A helical minibinder against ribosomal protein bL25

The surface covered by this binder was a stretch of β-sheet and its flanking loops on large ribosomal subunit protein bL25 from Bacillaceae. Aromatic and aliphatic side chains lay among charged ones there, and the 70-residue binder set a pair of helices against them.

Target sequence: MSTVLSAKSRTSERRSQLSDVRNQGNIPAVVYGYRVENTPITINSAEFLKTMREVGRNGVISLDLEGKKLNVLLHEYQEDPLRKEVIHADFLVVDMSVEIEASVRVELSEDAVGVKSGGVLQTLLHELSVTAIPDEIPEVIHLDIANLDIGESLTVGEIRNQFSCKINHEDDEPIANIQPPRTEEEDPDGGVREENPSEDNGDPVENV

Starting binder sequence: GYERYYRKVKRINRKAQEIIEELYEVFDELPPGSPEAQEVYKILVKLFLISRDIYILKEELKDEAEEERR

Here is the predicted structure of the unmutated complex.
């Protein structure tokens, strides 16, 4: 279910008032979107952090704006890089019955056979764009790469059927691949390359 | 100065809201859940994000204009 986050309207964007908001342990924020006007609000910082731990980056939040309940997604937030404190947040009000696009983080679940054989994992997509009803947006997409060997790629088409949400990528778009070990410079190839140690190169490497 | 830019962007912000309101009229007249209603909603979501950016720019220009008066 949605986690409730309390908010108050604020009337000014002046720097001194924003500073006062933050000094009182609160975050200045903006709510906007489905059937709401852009509304500056204040939320409690500790409540915000608790909410984020409970629902995650893509979770639906029930924002209680002075008695009015709004279904929102966290669209963006700004963090002080030195203090790791949130200094501003954006909330997009959504219609819970209509699909919306979101970016969802990709996690690759275990070492591939190609990596165990000395290959190098290259991640080409760290996030996937998906379309789903807000309640159905996954927090993370876990992908199994155990059977991926040197020279192979995992594509969107190979994983698309594992998920009920729409994945907004072409089937042939690669997510990850396993590259040959970099200790070979391909010097002797072409097949066989010259002894130039700067990699042009000289060893019988299986290209490929 | 910045007061001129603030006034222009404030007006643009209001126009963006007017466009959104007219699209709501179209959305409300379409059969709920129809492919056409879904397309209008996708356009509305893009406009919500643009409108938020315009609103933020308006507030930044307001702040700059106030700094110029000091």
């Amino acid at each position: 279910m949605s986690t409730v986050l309390s908010a108050k309207s604020r009337t000014s964007e002046r720097r001194s008032q924003l500073s006062d908001v933050r000094n009182q342990g609160n975050i200045p924020a903006v709510v906007y979107g489905y059937r709401v006007e852009n509304t500056p609000i204040t939320i409690n910082s500790a409540e915000f952090l608790k909410t984020m731990r409970e629902v995650g980056r893509n979770g639906v939040i029930s924002l209680d704006l002075e008695g009015k309940k709004l279904n929102v997604l966290l669209h963006e937030y700004q963090e002080d890089p030195l203090r790791k404190e949130v200094i501003h947040a954006d909330f997009l009000v959504v219609d819970m019955s209509v699909e919306i696009e979101a970016s969802v983080r990709v996690e690759l679940s275990e070492d591939a056979v190609g990596v165990k054989s000395g290959g190098v994992l290259q991640t080409l997509l760290h996030e996937l764009s998906v379309t789903a009803i807000p309640d159905e947006i996954p927090e993370v997409i876990h992908l199994d790469i155990a059977n991926l060997d040197i020279g192979e790629s995992l594509t969107v088409g190979e994983i698309r059927n594992q998920f009920s949400c729409k994945i907004n990528h072409e089937d042939d778009e690669p997510i990850a691949n396993i590259q040959p070990p970099r200790t070979e410079e391909e010097d002797p190839d072409g097949g066989v390359r010259e002894e130039n140690p700067s990699e042009d190169n000289g060893d019988p490497v299986e290209n490929v | 100065g910045y007061e001129r830019y603030y006034r222009k962007v404030k007006r643009i912000n209001r126009k963006a809201q007017e466009i959104i309101e007219e699209l709501y009229e179209v959305f409300d007249e379409l059969p709920p859940g129809s492919p056409e209603a879904q397309e209008v909603y996708k356009i509305l979501v893009k406009l919500f994000l643009i409108s938020r950016d315009i609103y933020i720019l308006k507030e930044e220009l307001k702040d700059e204009a106030e700094e110029e008066r000091r």

All structures and binding changes described here were computed, and none was measured at the bench.

In the starting model, the binder's second helix made most of the contacts, running from Y41 through F48, L49 and R52 to Y55 and E59. From the first helix, Y24 and D28 reached the target loop carrying Y34 and R35. Each trial made one or more swaps in the best design so far, called the reference, and was compared with it.

Trial 1. Variant Y41I, modelled against the target, showed a large loss in predicted affinity. The tyrosine had rested against target Y34, D95 and V98 and hydrogen-bonded to the backbone of D95. With isoleucine the binder could not be placed reliably, so there were no new contacts to inspect. A short, branched side chain without a hydroxyl presumably could neither span that loop surface nor bond to it. The starting design remained the reference.

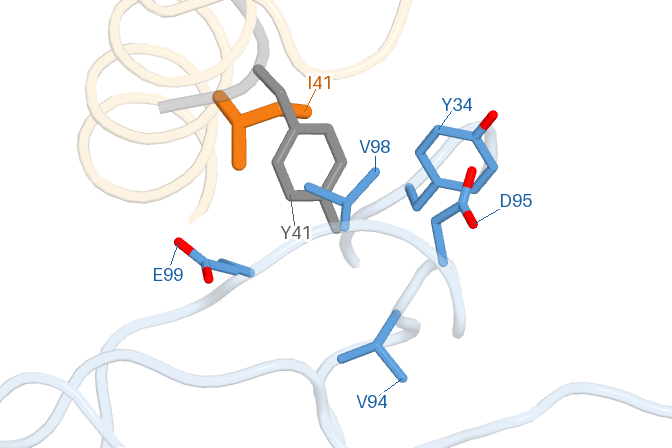
Y41I near target Y34, D95 and V98, with the old side chain in gray, the new one in orange and target residues in blue. Here and below, any dashes link polar atoms that lie close in one sampled model; the description keeps to bonds found in a majority of the models.

Trial 2. For the Y24E variant, the computed result was a gain in binding over the reference. Glutamate gave up the tyrosine's packing against target Y34, but still lay along target R35 and hydrogen-bonded to its backbone. Around it, binder F27 and D28 picked up target Y34 and binder Q17 met target E37, while binder Y41 and V45 let go of target Y34 and I100, respectively. An acid beside an arginine is a reasonable match, though the rearranged neighbours may have mattered as much. Y24E was carried forward.

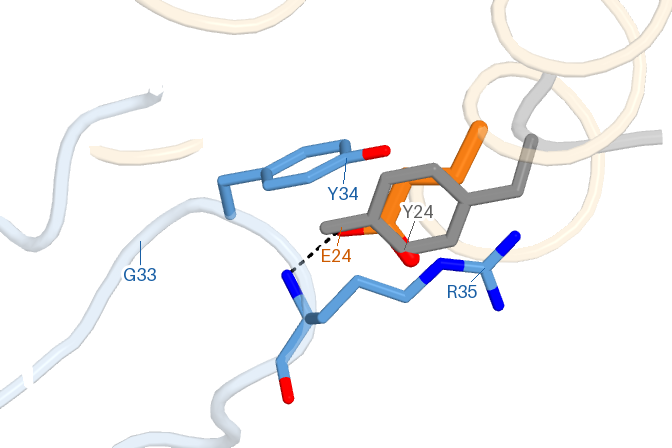
Y24E beside target G33, Y34 and R35.

Trial 3. Predicted binding, given E64Y, stayed about level. The glutamate had only grazed target R15, and the tyrosine found no lasting partner. Binder Y55 gained a contact with target V30, to no evident benefit. Position 64 seemed to lie outside the working interface, and the swap was dropped.

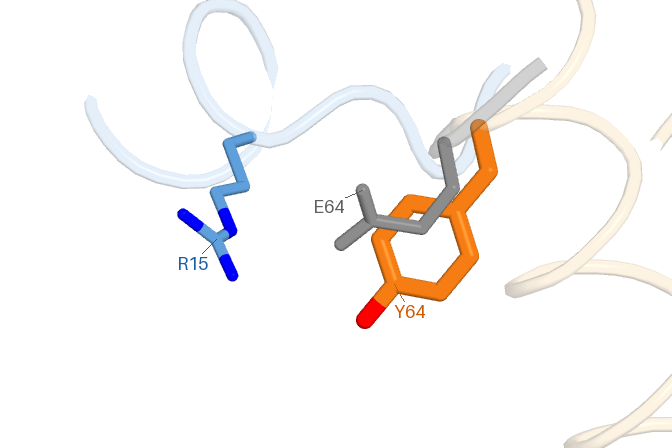
E64Y with target R15.

Trial 4. F48L + E67K on the binder sent modelled binding far below the reference. The phenylalanine had covered target G33, Y34 and L92, whereas leucine reached only G33. At position 67 a marginal contact with target R15 disappeared, and elsewhere binder Q17 left target E37. Loss of the broad aromatic face looked the likelier cause, but a lysine near an arginine could also have hurt, and neither swap was tried alone. Both were discarded.

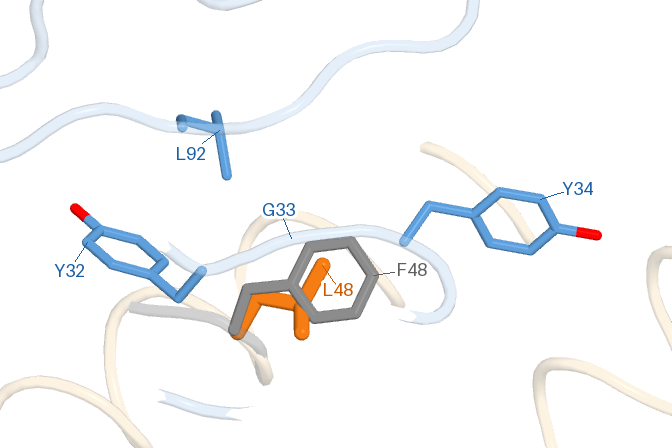
F48L among target Y32, G33, Y34 and L92.

Trial 5. Relative to the reference, E21D made the predicted interaction neither clearly stronger nor weaker. Aspartate, like glutamate, sat close to target E37, so shortening the side chain left the like charges together. Binder V45 regained its contact with target I100, but the reference stood.

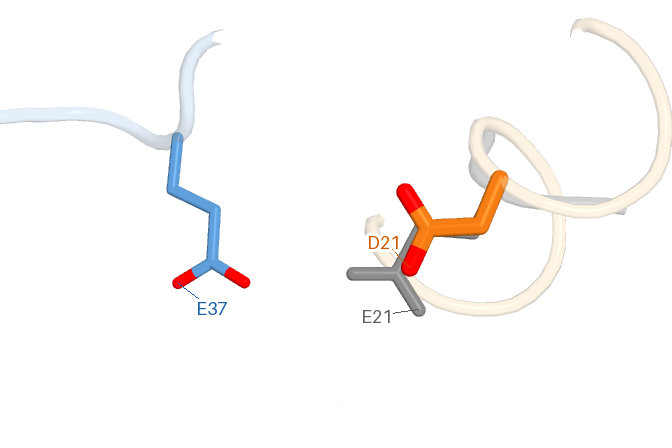
E21D with target E37.

Trial 6. Variant I56Y gave a gain in computed affinity. Isoleucine had scarcely reached target V30, while tyrosine lay against both V30 and H88 and hydrogen-bonded to target D90. Binder R52 also acquired a hydrogen bond to target Y32. The longer side chain probably filled unused space over the sheet, with a ring for packing and a hydroxyl for the acid beyond. I56Y joined Y24E in the reference.

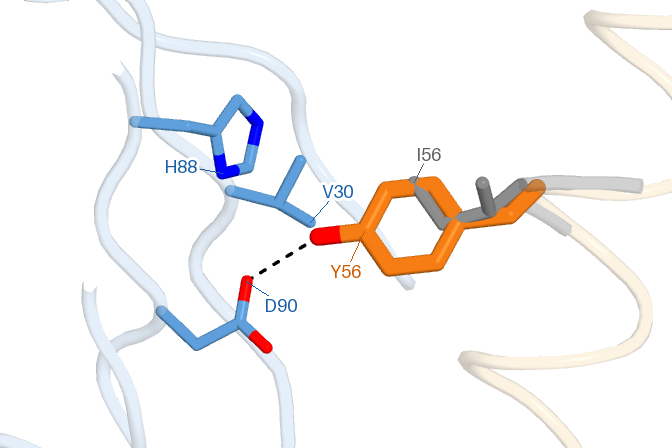
I56Y with target V30, H88 and D90.

Trial 7. When binding was modelled for E25L + D63E, the result was rough parity with the reference. Position 25 only brushed target R35, whether as glutamate or as leucine. Glutamate at 63 preserved the salt bridge to target R15 and added some packing against it, and binder Y55 came to rest on target E13. The charge pairing was essentially what it had been, and neither swap was kept.

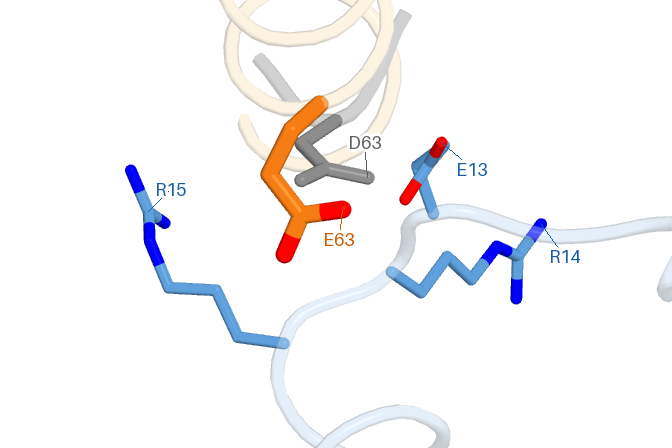
D63E beside target E13, R14 and R15.

Trial 8. With R52M + E60N, expected binding dropped. The arginine had formed salt bridges with target E76 and D90 and a hydrogen bond to target Y32. Methionine offered only packing, against target V30, Y32 and N38, although binder F48 now touched Y32 as well. Asparagine at 60 meanwhile gave up a salt bridge to target R15. The added packing apparently did not repay the lost charge pairs, but the cost could not be divided between the swaps. Neither was retained.

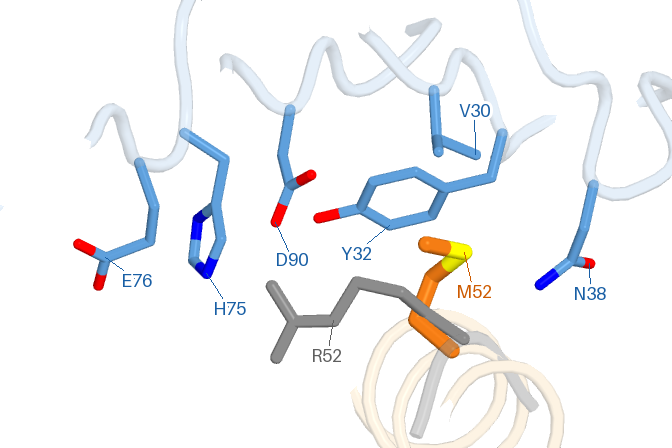
R52M among target V30, Y32, N38, E76 and D90.

Trial 9. R52I + Y55N put predicted binding sharply down against the reference. Isoleucine touched the same target residues as methionine had, and likewise could not pair with target E76 or D90. Asparagine at 55 hardly reached target N38, where the tyrosine had packed. Binder F48 again gained target Y32, and binder Q17 lost target E37. Both variants lacking R52 had now fared worse, which suggested that the acidic patch needed its cation, though each carried a second swap. The reference was unchanged.

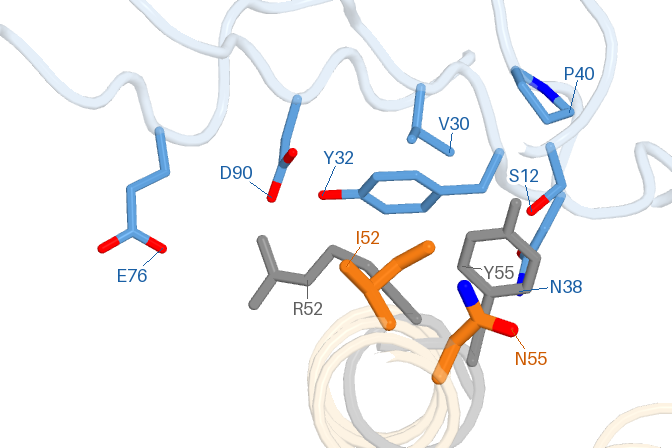
R52I + Y55N with target V30, Y32, N38, E76 and D90.

Trial 10. Compared with the reference, D63E alone left the computed interaction about as strong as before. As in trial 7, glutamate held the salt bridge to target R15 and lay along that side chain, while binder Y55 met target E13. Either acid seemed adequate for reaching a flexible arginine, and aspartate stayed.

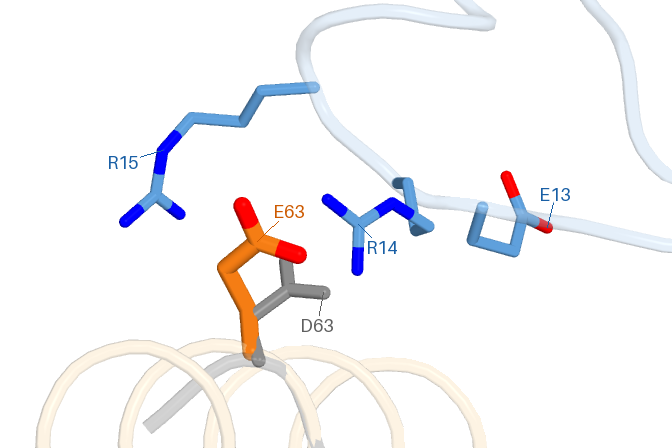
D63E with target R15 and its neighbours E13 and R14.

Trial 11. Variant L49F showed no appreciable change in predicted affinity. Phenylalanine kept the leucine's contacts with target Y32 and H75 and extended to target L92, and binder R52 gained a hydrogen bond to H75. The contacts did not explain why these additions brought no benefit. The swap was set aside.

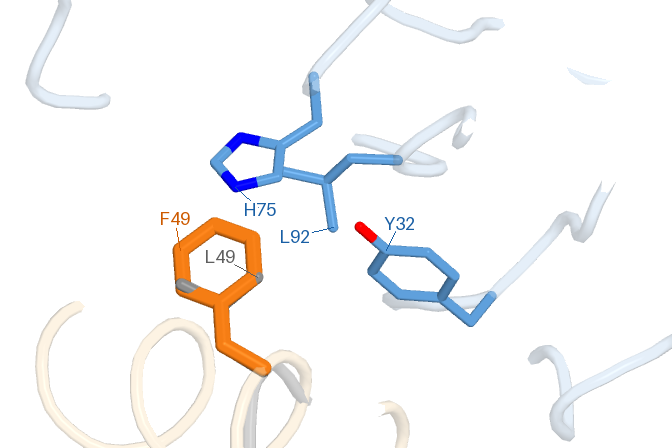
L49F among target Y32, H75 and L92.

Trial 12. For Y41Q, the modelled result was a large loss of binding relative to the reference. Glutamine still touched target V98, but lost both the packing against target D95 and the hydrogen bond to its backbone. A hydrophobic and a polar replacement had now each been costly, so the site probably depended on a rigid ring that both covered the loop and positioned a hydroxyl. Y41 was retained.

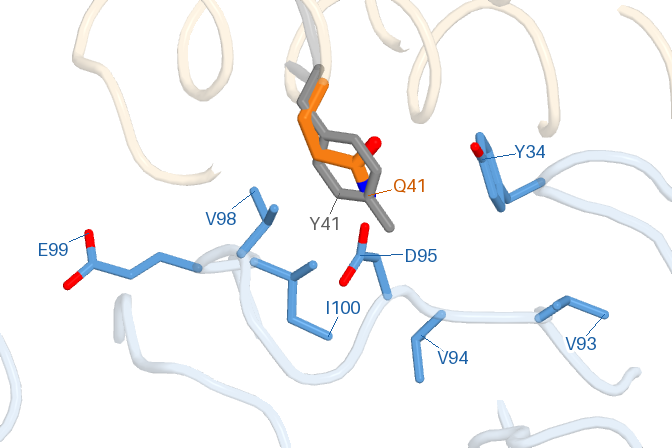
Y41Q near target Y34, D95, V98 and I100.

Trial 13. Computed binding, given F48Y, held roughly steady. Tyrosine covered target G33, Y34 and L92 just as phenylalanine had, and its hydroxyl found no new partner. The shared ring appeared to be doing the work, and the reference kept F48.

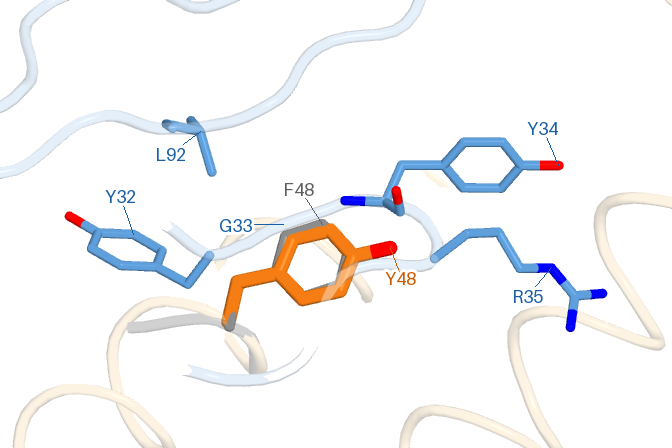
F48Y with target G33, Y34 and L92.

Trial 14. F48W on the binder left predicted binding essentially flat. Tryptophan occupied the same patch and added a hydrogen bond to the backbone of target G33, while binder E24 lost a contact it had by then made with target Y34. The patch seemed to accept aromatic rings of different sizes without preferring one, and the swap was not taken up.

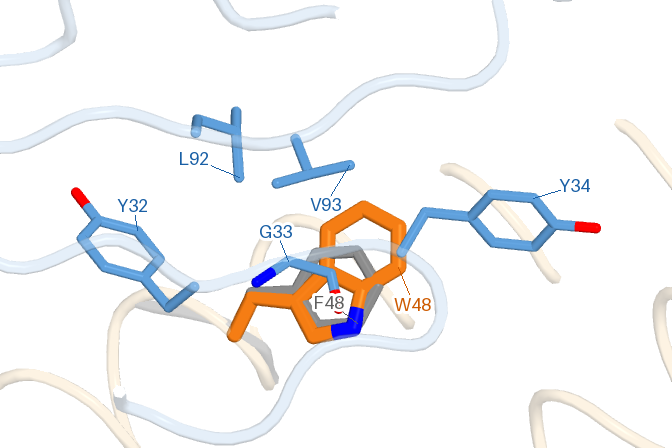
F48W with target Y32, G33, Y34 and L92.

Trial 15. Against the reference, E66D made the modelled interaction neither noticeably stronger nor weaker. Glutamate had lain against target R14 in a salt bridge, and the shorter aspartate only just reached it. That pair, near the end of the helix and probably well solvated, appeared to contribute little. E66 stayed.

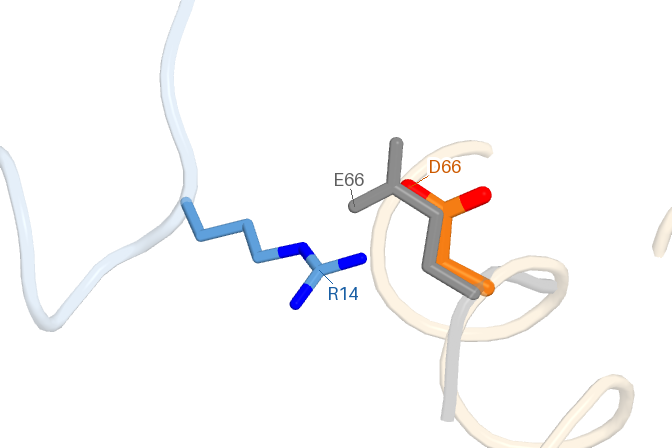
E66D with target R14.

Trial 16. Variant E25D + L49H brought a gain in predicted affinity. Aspartate at 25 formed a salt bridge with target R35, which glutamate had only skimmed. Histidine at 49 kept target Y32 and H75, added target L92 and hydrogen-bonded to Y32. Binder E24 gained a backbone hydrogen bond to R35, and binder F48 and R52 packed against target Y32 and D90, respectively. In exchange, R52 lost its hydrogen bond to Y32, and binder D63 its salt bridge to target R15. Phenylalanine at 49 had packed similarly without benefit, so the new polar contacts were a plausible explanation, but neither swap could be credited alone. Both entered the reference.

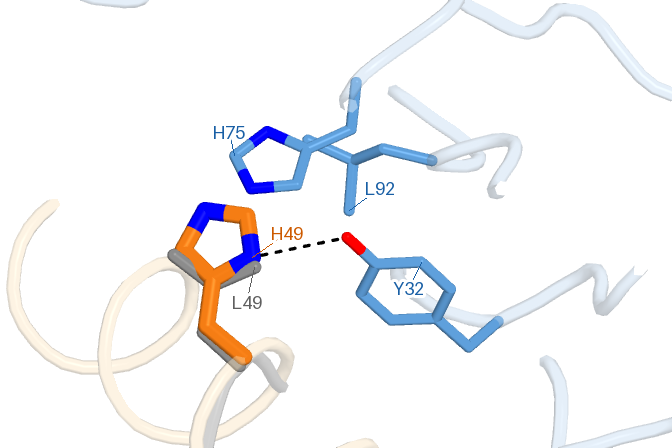
L49H among target Y32, H75 and L92.

Trial 17. Binding computed for K62R came out about on a par with the reference. Lysine had made no persistent contact, and arginine merely grazed target S12 and E13. Binder Y55 and E59 lost their hold on target E13 at no apparent cost, which suggested that this loop residue was a minor partner. The swap was not kept.

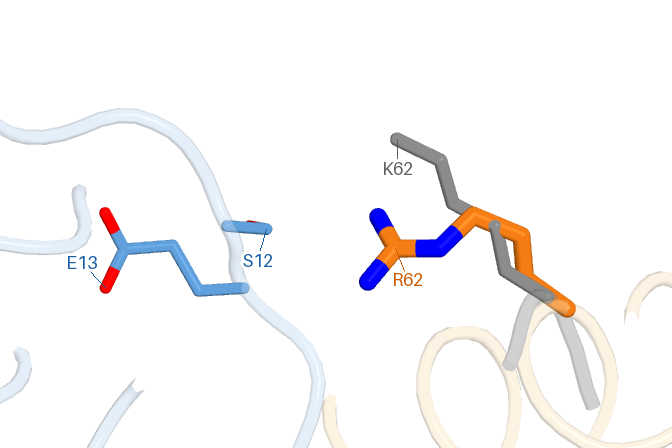
K62R near target S12 and E13.

The best design overall came from trial 16 and carried Y24E + E25D + L49H + I56Y. Its predicted binding was far better than that of the starting design, and its interface was modelled with confidence.

Final binder sequence: GYERYYRKVKRINRKAQEIIEELEDVFDELPPGSPEAQEVYKILVKLFHISRDIYYLKEELKDEAEEERR

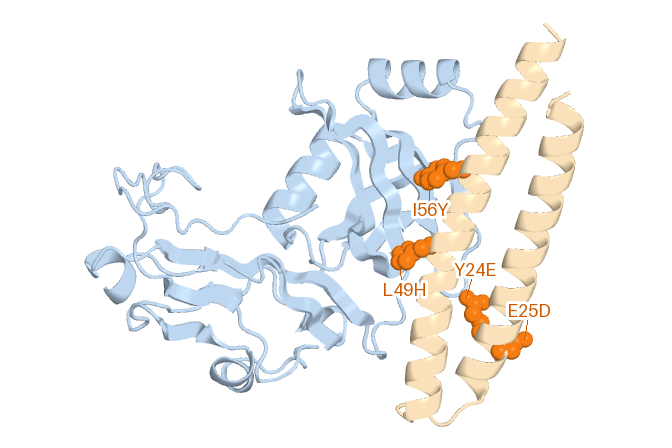
The whole final complex, with the target in pale blue, the binder in pale orange and side chains that differ from the start as orange spheres.

Against this target, the predictions favored a second helix bearing rings, several with polar groups placed to make hydrogen bonds. The clearest cases were tyrosine at binder position 41, against target D95 and V98, and tyrosine at 56, reaching over target V30 and H88 to D90. Position 48 accepted phenylalanine, tyrosine or tryptophan over target G33, Y34 and L92. On the weaker evidence of paired swaps, they also favored arginine at 52 facing target E76 and D90, and histidine at 49 beside target Y32. On the first helix they favored acids around target R35, namely glutamate at 24 and, together with H49, aspartate at 25.

The changes to avoid, by the same predictions, were smaller nonaromatic side chains at 41 and probably at 48, and neutral ones at 52, with some caution also over giving up Y55 or E60. Swaps at binder positions 62, 63, 64 and 66, near the target's S12 to R15 loop, made little difference. The predicted gains lay on the sheet and around target R35.